Designing a nanobody against a Rhizoctonia solani lectin domain

How can one binder suit a surface where aromatic and aliphatic side chains lie among exposed backbone groups and charges of both signs? Covering nonpolar atoms is generally favorable, but polar groups that lose their water need new partners. This is the task posed by a site on the CCL2-like lectin domain-containing protein of Rhizoctonia solani.

Target sequence: MPELYPSNGTYIIYNRVLSPNGKQLAMTFNGNGQSITATPLNAQDTKQQWVVQRYGPGRTGGSVYEIKPVENRNLEAGGSNNGTIVTIPVGSYVFSIYQHDTGYLIKNGDRRYPWALSPAAGGSSVIASSDSADEKQRWWFQPV

Starting nanobody: EVQLVESGGGLVQAGGSLRLSCVASGIDIEDSRNAWYRQPPGNERDWVATIKTDKTIYADSVKGRFTVSRDNAKNTLYLQMNSLEPEDTATYYCWDLDHEIWGQGTLVTVSS

Structure prediction before any mutation:
């Protein structure tokens, strides 16, 4: 069984839903202040690699995480005014990550707004959305 | 040896206030990254607040009501809880990220 809560580590994080041409869509770092986007998975692309660190004891429910791009660990994933997920200087955000139904959810710290693609297409921004059963709100975590 | 000890819990009526303490020994609280969690009866532990460097991030359910502070001279982390609601009833734990340890917890009961 996959872990209910991910261990600390470095991951490629990709959406449950494929692009229209059948490609896995991985979270991609684009630089300070920029949106996290979904691009076709390329295991050699360090822009698609994320350090996931727990701010809580391992294997305890309700733990929160920070998510940092491998290419610049002085940055972290965070929210923005227009609902996109961006990378910004560390210190402002934590997220809940847990396994549910067909994949992992990534949500704000108190589990109200899952990360999603809308649409599941190359170049789409990752957004915070309303909670639903939509598979575009489900992610897989592949250890690097 | 590194220890965290929570105290200050008790019975309080809705609308009331409590201040919880987390006393650290074996580390300097000023240099630590910490969190407060709570475990309601019969439920999993829920995140309350995370203290990164000098910024504190709160769960939406407690924003504006709960405040974290430090007293470096006493090596103590505080959780000031105001406008308490029955849903805040839980055992409260402080946690240190850098040493991966819990305190023993302190029970807060909020009655109607």
């Amino acid at each position: 069984m996959p872990e209910l809560y991910p261990s600390n580590g470095t991951y490629i994080i990709y959406n449950r839903v494929l692009s229209p041409n059948g490609k896995q869509l991985a979270m991609t770092f684009n630089g300070n202040g920029q949106s996290i986007t979904a691009t076709p998975l390329n295991a050699q692309d360090t822009k698609q690699q994320w350090v996931v660190q727990r701010y809580g004891p391992g294997r305890t429910g309700g733990s929160v995480y920070e998510i940092k791009p491998v290419e610049n660990r002085n940055l972290e994933a965070g929210g923005s005014n227009n609902g996109t997920i961006v990378t910004i200087p560390v210190g402002s955000y934590v997220f809940s990550i847990y396994q549910h139904d067909t994949g992992y959810l990534i949500k704000n710290g108190d589990r109200r707004y899952p990360w999603a693609l809308s649409p599941a297409a190359g170049g789409s921004s990752v957004i915070a959305s309303s909670d639903s059963a939509d598979e575009k709100q489900r992610w897989w975590f592949q250890p690097v | 040896e590194v220890q965290l000890v929570e105290s200050g819990g008790g019975l309080v009526q809705a609308g009331g206030s409590l201040r919880l303490s987390c006393v650290a020994s074996g580390i300097d609280i000023e240099d630590s990254r910490n969190a407060w969690y709570r475990q309601p009866p019969g439920n999993e532990r829920d995140w309350v607040a995370t203290i990164k460097t000098d910024k504190t991030i709160y769960a939406d359910s407690v924003k504006g009501r709960f405040t974290v502070s430090r007293d470096n001279a006493k090596n103590t982390l505080y959780l000031q809880m105001n406008s308490l609601e029955p849903e805040d009833t839980a055992t409260y734990y402080c946690w240190d990220l850098d040493h991966e340890i819990w305190g023993q917890g302190t029970l807060v009961t909020v009655s109607s």

Every effect reported here rests on a model's assessment of a predicted interface, so structures and outcomes alike are computed rather than measured. Numbering is sequential along each chain and follows no antibody scheme. Every change is made in the nanobody, starting from the best design so far, called the parent.

Problem: How does Lys52Asp, in CDR2, fare?

Solution: It ranks worse. The parent's lysine forms salt bridges with target Glu66 and Glu76, hydrogen bonds to the backbone of Tyr93, and lies against Tyr55 and Gly91. The variant cannot be placed reliably, but an acid would plausibly be repelled by those glutamates.

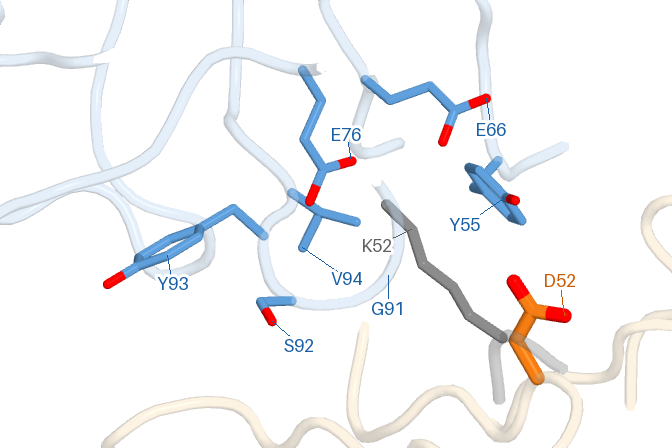
Lys52Asp laid onto the parent's pose near target Glu66 and Glu76, with the old side chain gray, the new one orange and target residues blue. Only one of the repeated predictions is pictured each time, with dashes for its possible hydrogen bonds; the description keeps to bonds found in a majority of the models.

Problem: What does Ile57Met do in the same loop?

Solution: It is expected to hurt. Isoleucine rests on target Ser92, Tyr93 and Val94. The longer, more flexible methionine may fit this stretch less well, though there is no dependable model of its contacts.

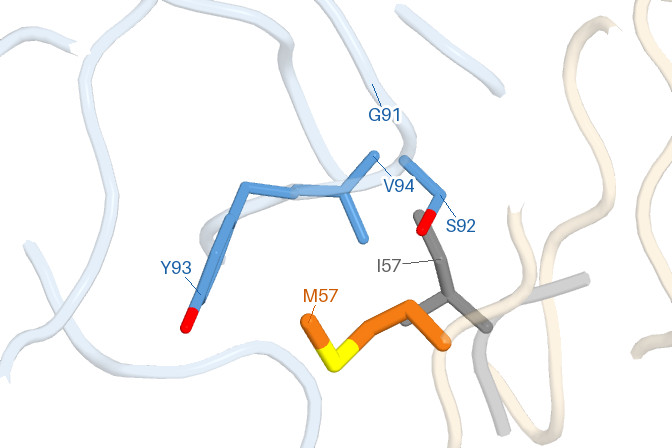
Ile57Met beside target Ser92, Tyr93 and Val94.

Problem: How does the CDR2 pair Lys52Gly/Lys55Val compare with the parent?

Solution: It comes out behind in the prediction, with its placement uncertain. Glycine cannot supply the salt bridges of binder Lys52, and valine replaces a lysine that touches target Ser92. The two effects cannot be separated.

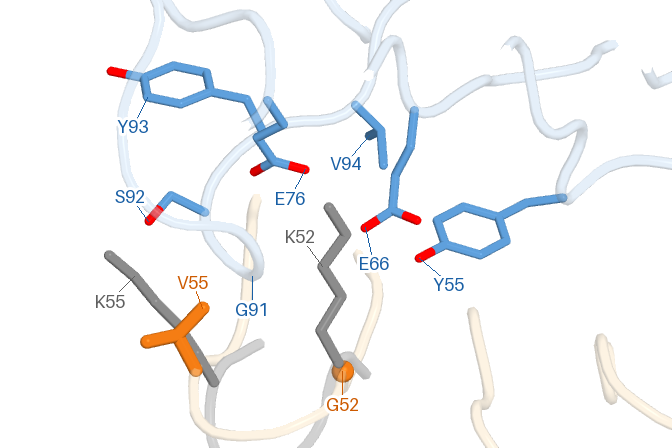
Lys52Gly/Lys55Val with target Glu66, Glu76 and Ser92.

Problem: What happens with an aromatic ring, Lys52Tyr?

Solution: The calculation disfavors it and yields no trustworthy binding geometry. Tyrosine offers bulk and a hydrogen bond donor, but presumably cannot replace a positive charge beside the target glutamates.

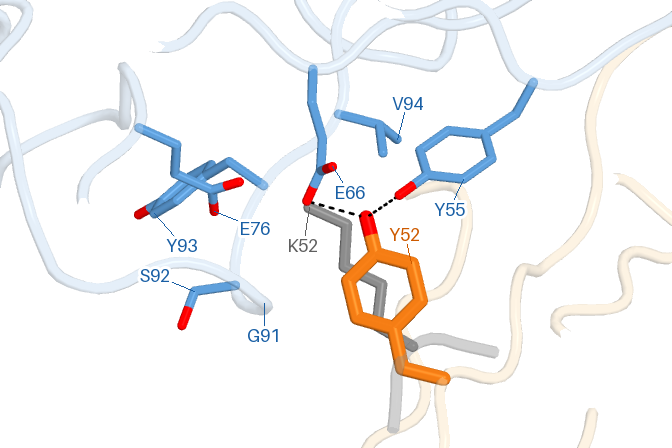
Lys52Tyr near target Tyr55, Glu66 and Glu76.

Problem: What is the effect of His99Ser in CDR3?

Solution: The variant ranks better and becomes the parent. Neither side chain keeps steady contact with the target. Binder Tyr37 newly meets target Pro57, but the contacts offer no direct explanation.

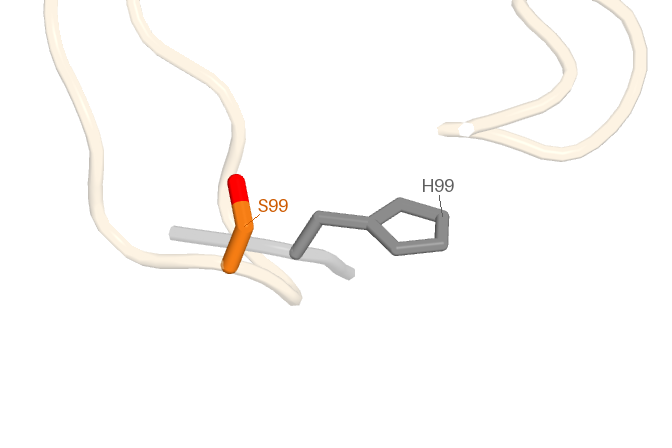
His99Ser, with no target residue close enough to draw.

Problem: How does Thr50Ile, in CDR2, rank?

Solution: It ranks far better and is carried forward. Threonine touches target Tyr55 and Val94, while isoleucine also reaches Val64. Exchanging a hydroxyl for hydrocarbon while keeping the branch near the backbone probably suits this nonpolar patch. Among other shifts, binder Asp46 gains a salt bridge to target Arg111, and binder Tyr37 loses its hydrogen bond to the target's Val64 backbone.

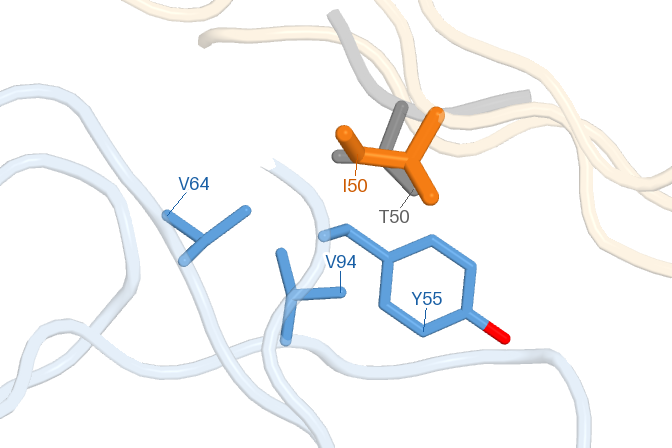
Thr50Ile with target Tyr55, Val64 and Val94.

Problem: What about the isomeric change Ile50Leu?

Solution: This variant is predicted to bind far more weakly. Leucine keeps target Tyr55 but loses Val64 and Val94. It is similarly hydrophobic but branches one carbon farther out, which suggests that shape matters here.

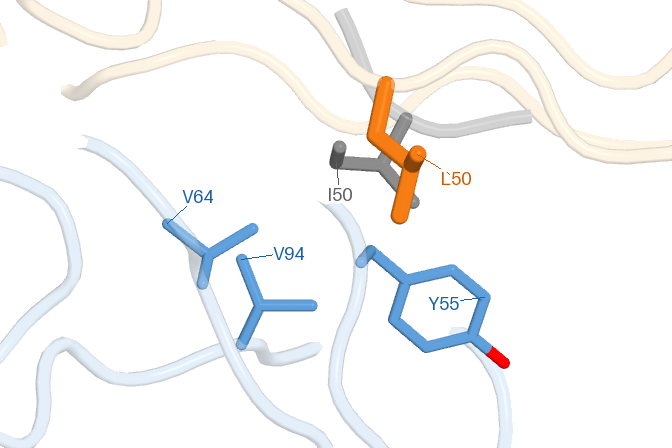
Ile50Leu with target Tyr55, Val64 and Val94.

Problem: How does Ile50Leu/Leu97Gln, spanning CDR2 and CDR3, fare?

Solution: It ranks worse than the parent. Leu50 again misses both target valines. Gln97 keeps the old contact with target Tyr55 and adds a hydrogen bond to the Gly56 backbone, which may partly offset that loss.

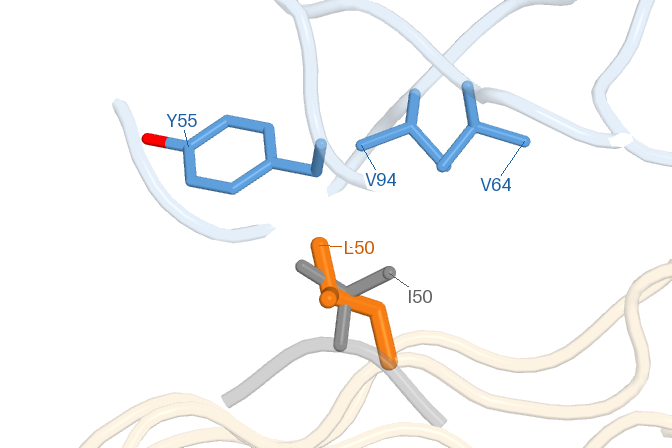
The Ile50Leu change of this pair, beside target Tyr55, Val64 and Val94.

Problem: What follows from Asp28Thr/Asp54Lys/Ile57Val, in CDR1 and CDR2?

Solution: The combination comes out ahead in the prediction, and all three changes are kept. Binder positions 28 and 54 make no lasting target contact before or after. The smaller Val57 still covers target Ser92, Tyr93 and Val94, giving up the parent's contact with Gly91. Elsewhere, binder Glu44 and Asp46 settle against target Arg59, and binder Tyr37 moves its hydrogen bond from the backbone of target Tyr55 to that of Pro57. No single change can be credited.

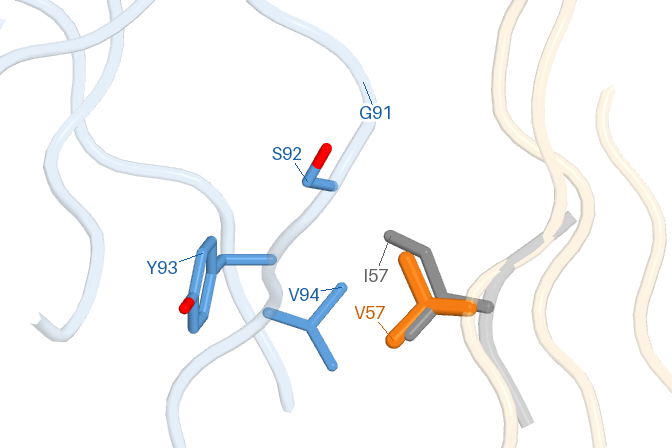
Ile57Val beside target Gly91 through Val94.

Problem: Does Ile50Phe, in CDR2, help or hurt?

Solution: It is expected to hurt. Phenylalanine touches target Tyr55, Val64 and Val94, as isoleucine does. However, binder Asp46 loses its salt bridge to target Arg111 and binder Val57 leaves target Val94, so the larger ring may nudge the interface out of position.

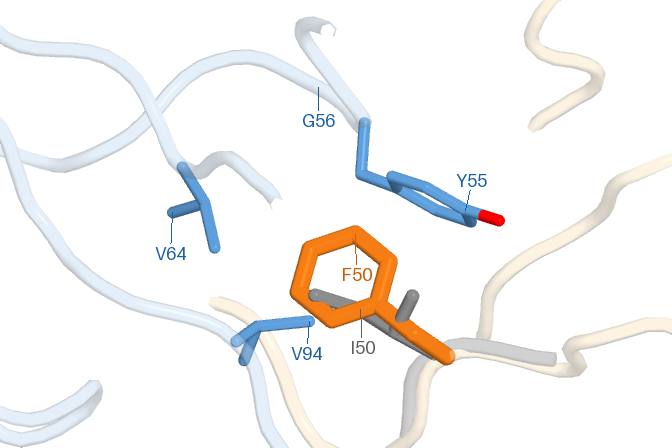
Ile50Phe with target Tyr55, Val64 and Val94.

Problem: Where does the CDR3 pair Leu97Val/Asp98Lys rank?

Solution: It is favored by the calculation and becomes the parent. Valine stays against target Tyr55, and position 98 has no stable partner with either charge. Binder Trp95 gains a hydrogen bond to the target's Tyr55 backbone, while binder Ile50 loses target Val64. The smaller side chain, the charge reversal or both could be responsible.

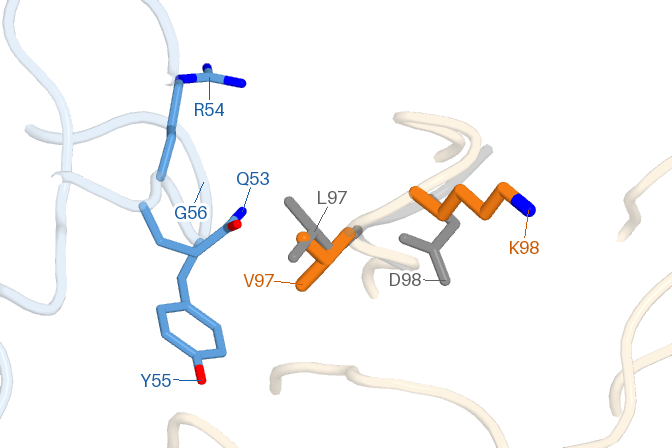
Leu97Val/Asp98Lys near target Gln53 through Gly56.

Problem: What does an aliphatic side chain, Lys52Leu, do in CDR2?

Solution: It ranks far worse. Leucine lies against target Tyr55 and the stretch from Gly91 to Val94, but forfeits the salt bridges to Glu66 and Glu76 and the hydrogen bond to Tyr93. Nonpolar contact apparently cannot stand in for the ammonium group.

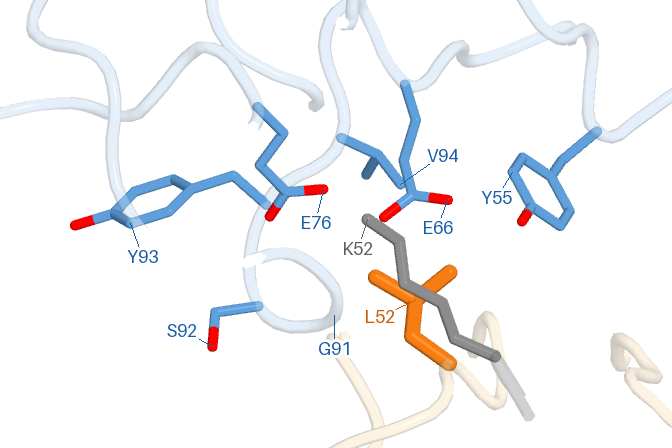
Lys52Leu among target Tyr55, Glu66, Glu76 and Tyr93.

Problem: How does Ile51Trp/Val57Met, in CDR2, compare?

Solution: It falls far behind in the prediction. Position 51 only grazes target Tyr55 either way, and methionine keeps valine's partners. Elsewhere, binder Trp47 loses target Val64, and binder Arg33 pairs with target Glu66 but approaches the positive Lys68. The added bulk may disturb the fit indirectly.

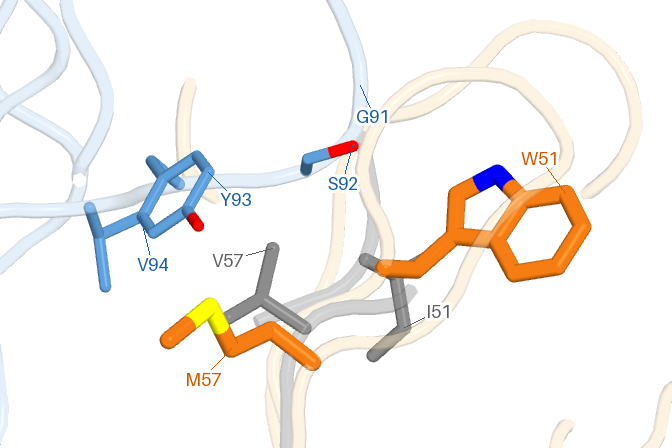
Ile51Trp/Val57Met with target Gly91 through Val94.

Problem: What is the effect of Arg33Asp in CDR1?

Solution: Much weaker binding is predicted. Aspartate retains arginine's contact with target Tyr55 and even adds a hydrogen bond to it, so the local contacts do not explain the result. An unfavorable charge in the neighborhood of the target glutamates is one possibility.

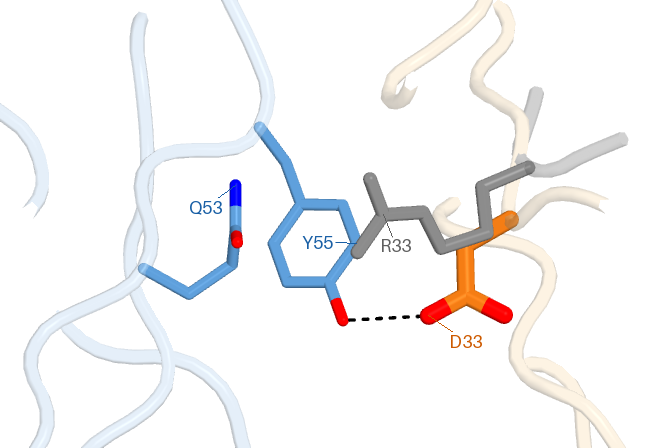
Arg33Asp beside target Gln53 and Tyr55.

Problem: How does Ile50Leu/Ile51Val/Val57Thr, all in CDR2, fare?

Solution: The calculation strongly disfavors it. Leu50 loses target Val94, and Val51 gives up a marginal contact with target Tyr55. Thr57 trades contact with target Ser92, Tyr93 and Val94 for a hydrogen bond to the Gly91 backbone. Given its earlier result alone, Ile50Leu probably contributes.

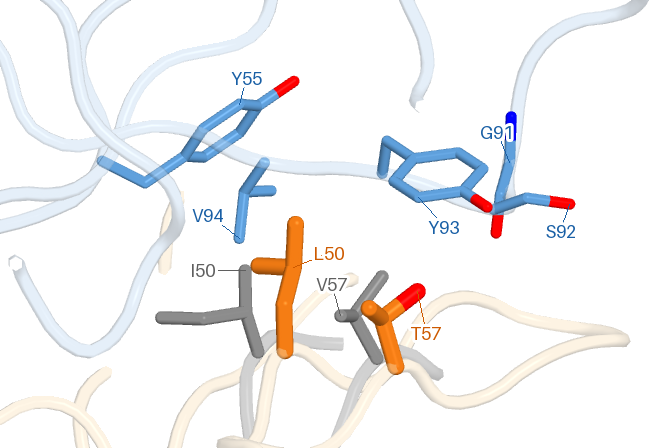
Ile50Leu and Val57Thr with target Tyr55 and Gly91 through Val94.

Problem: What does Ile51Leu do on its own?

Solution: It ranks about level, and the parent is retained. Both isomers merely brush target Tyr55, consistent with a small direct role in the interface.

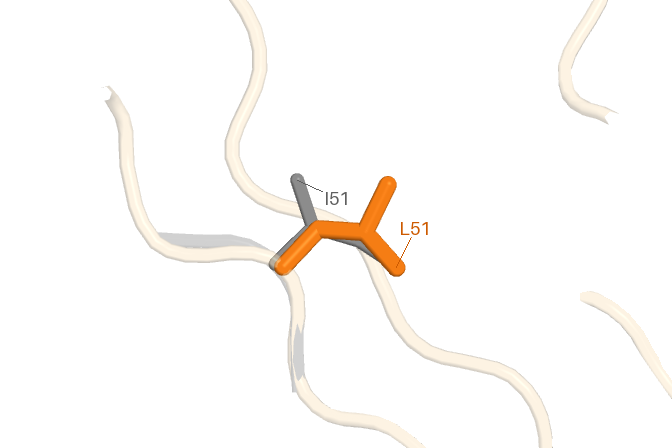
Ile51Leu, with no target residue near enough to show.

Problem: How does Lys52Tyr/Ala59Thr/Val97Ile, across CDR2 and CDR3, rank?

Solution: It ranks far worse and has no reliable placement. In the parent, Ala59 only skims target Asp110, Val97 rests on target Tyr55, and Lys52 bridges the target glutamates. Losing the lysine is a likely cause, since Lys52Tyr is also disfavored alone.

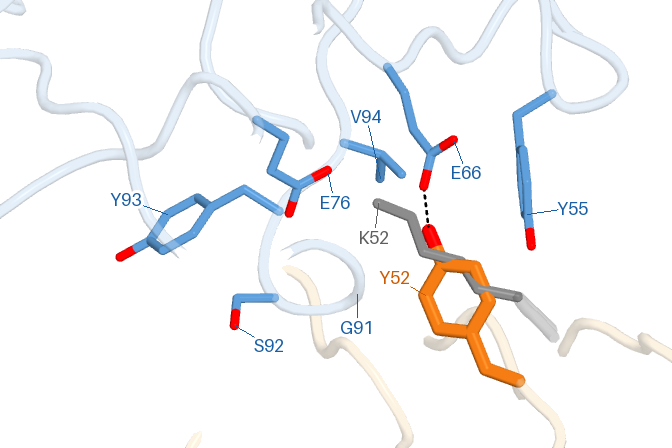
Lys52Tyr from this combination, near target Glu66, Glu76 and Tyr93.

The best design overall carries Asp28Thr/Thr50Ile/Asp54Lys/Ile57Val/Leu97Val/Asp98Lys/His99Ser. Its interface is confidently modelled, and it is predicted to bind far more tightly than the starting nanobody.

Final sequence: EVQLVESGGGLVQAGGSLRLSCVASGITIEDSRNAWYRQPPGNERDWVAIIKTKKTVYADSVKGRFTVSRDNAKNTLYLQMNSLEPEDTATYYCWDVKSEIWGQGTLVTVSS

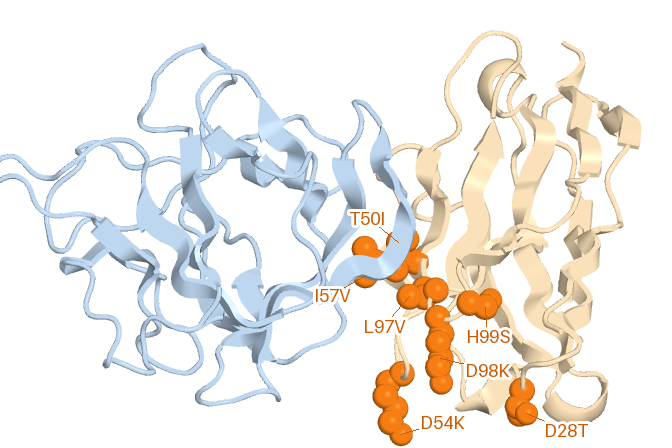
The final complex, with the target pale blue, the binder pale orange and side chains that differ from the start as orange spheres.

The predictions favor a binder that surrounds target Tyr55 and Val94 with well-fitted side chains while pairing the nearby charges. The clearest preferences are isoleucine at binder position 50, against that nonpolar patch, and lysine at 52, facing target Glu66 and Glu76. Arginine is preferred to aspartate at 33. Compact valines fit at 57 and 97, though both arrive alongside other changes.

Around this center, binder Tyr37, Trp95 and Trp102 gather on target Pro57, and binder Trp47 covers target Val64 and Val94. Binder Asp46, Asp60 and Glu100 pair with target Arg111, Arg112 and Arg54, respectively. These aromatic and acidic residues are never varied, so their value is inferred from the modelled contacts alone.

The predictions argue against removing the positive charge at 52, placing an acid at 33, using threonine, leucine or phenylalanine at 50, or lengthening 57 to methionine.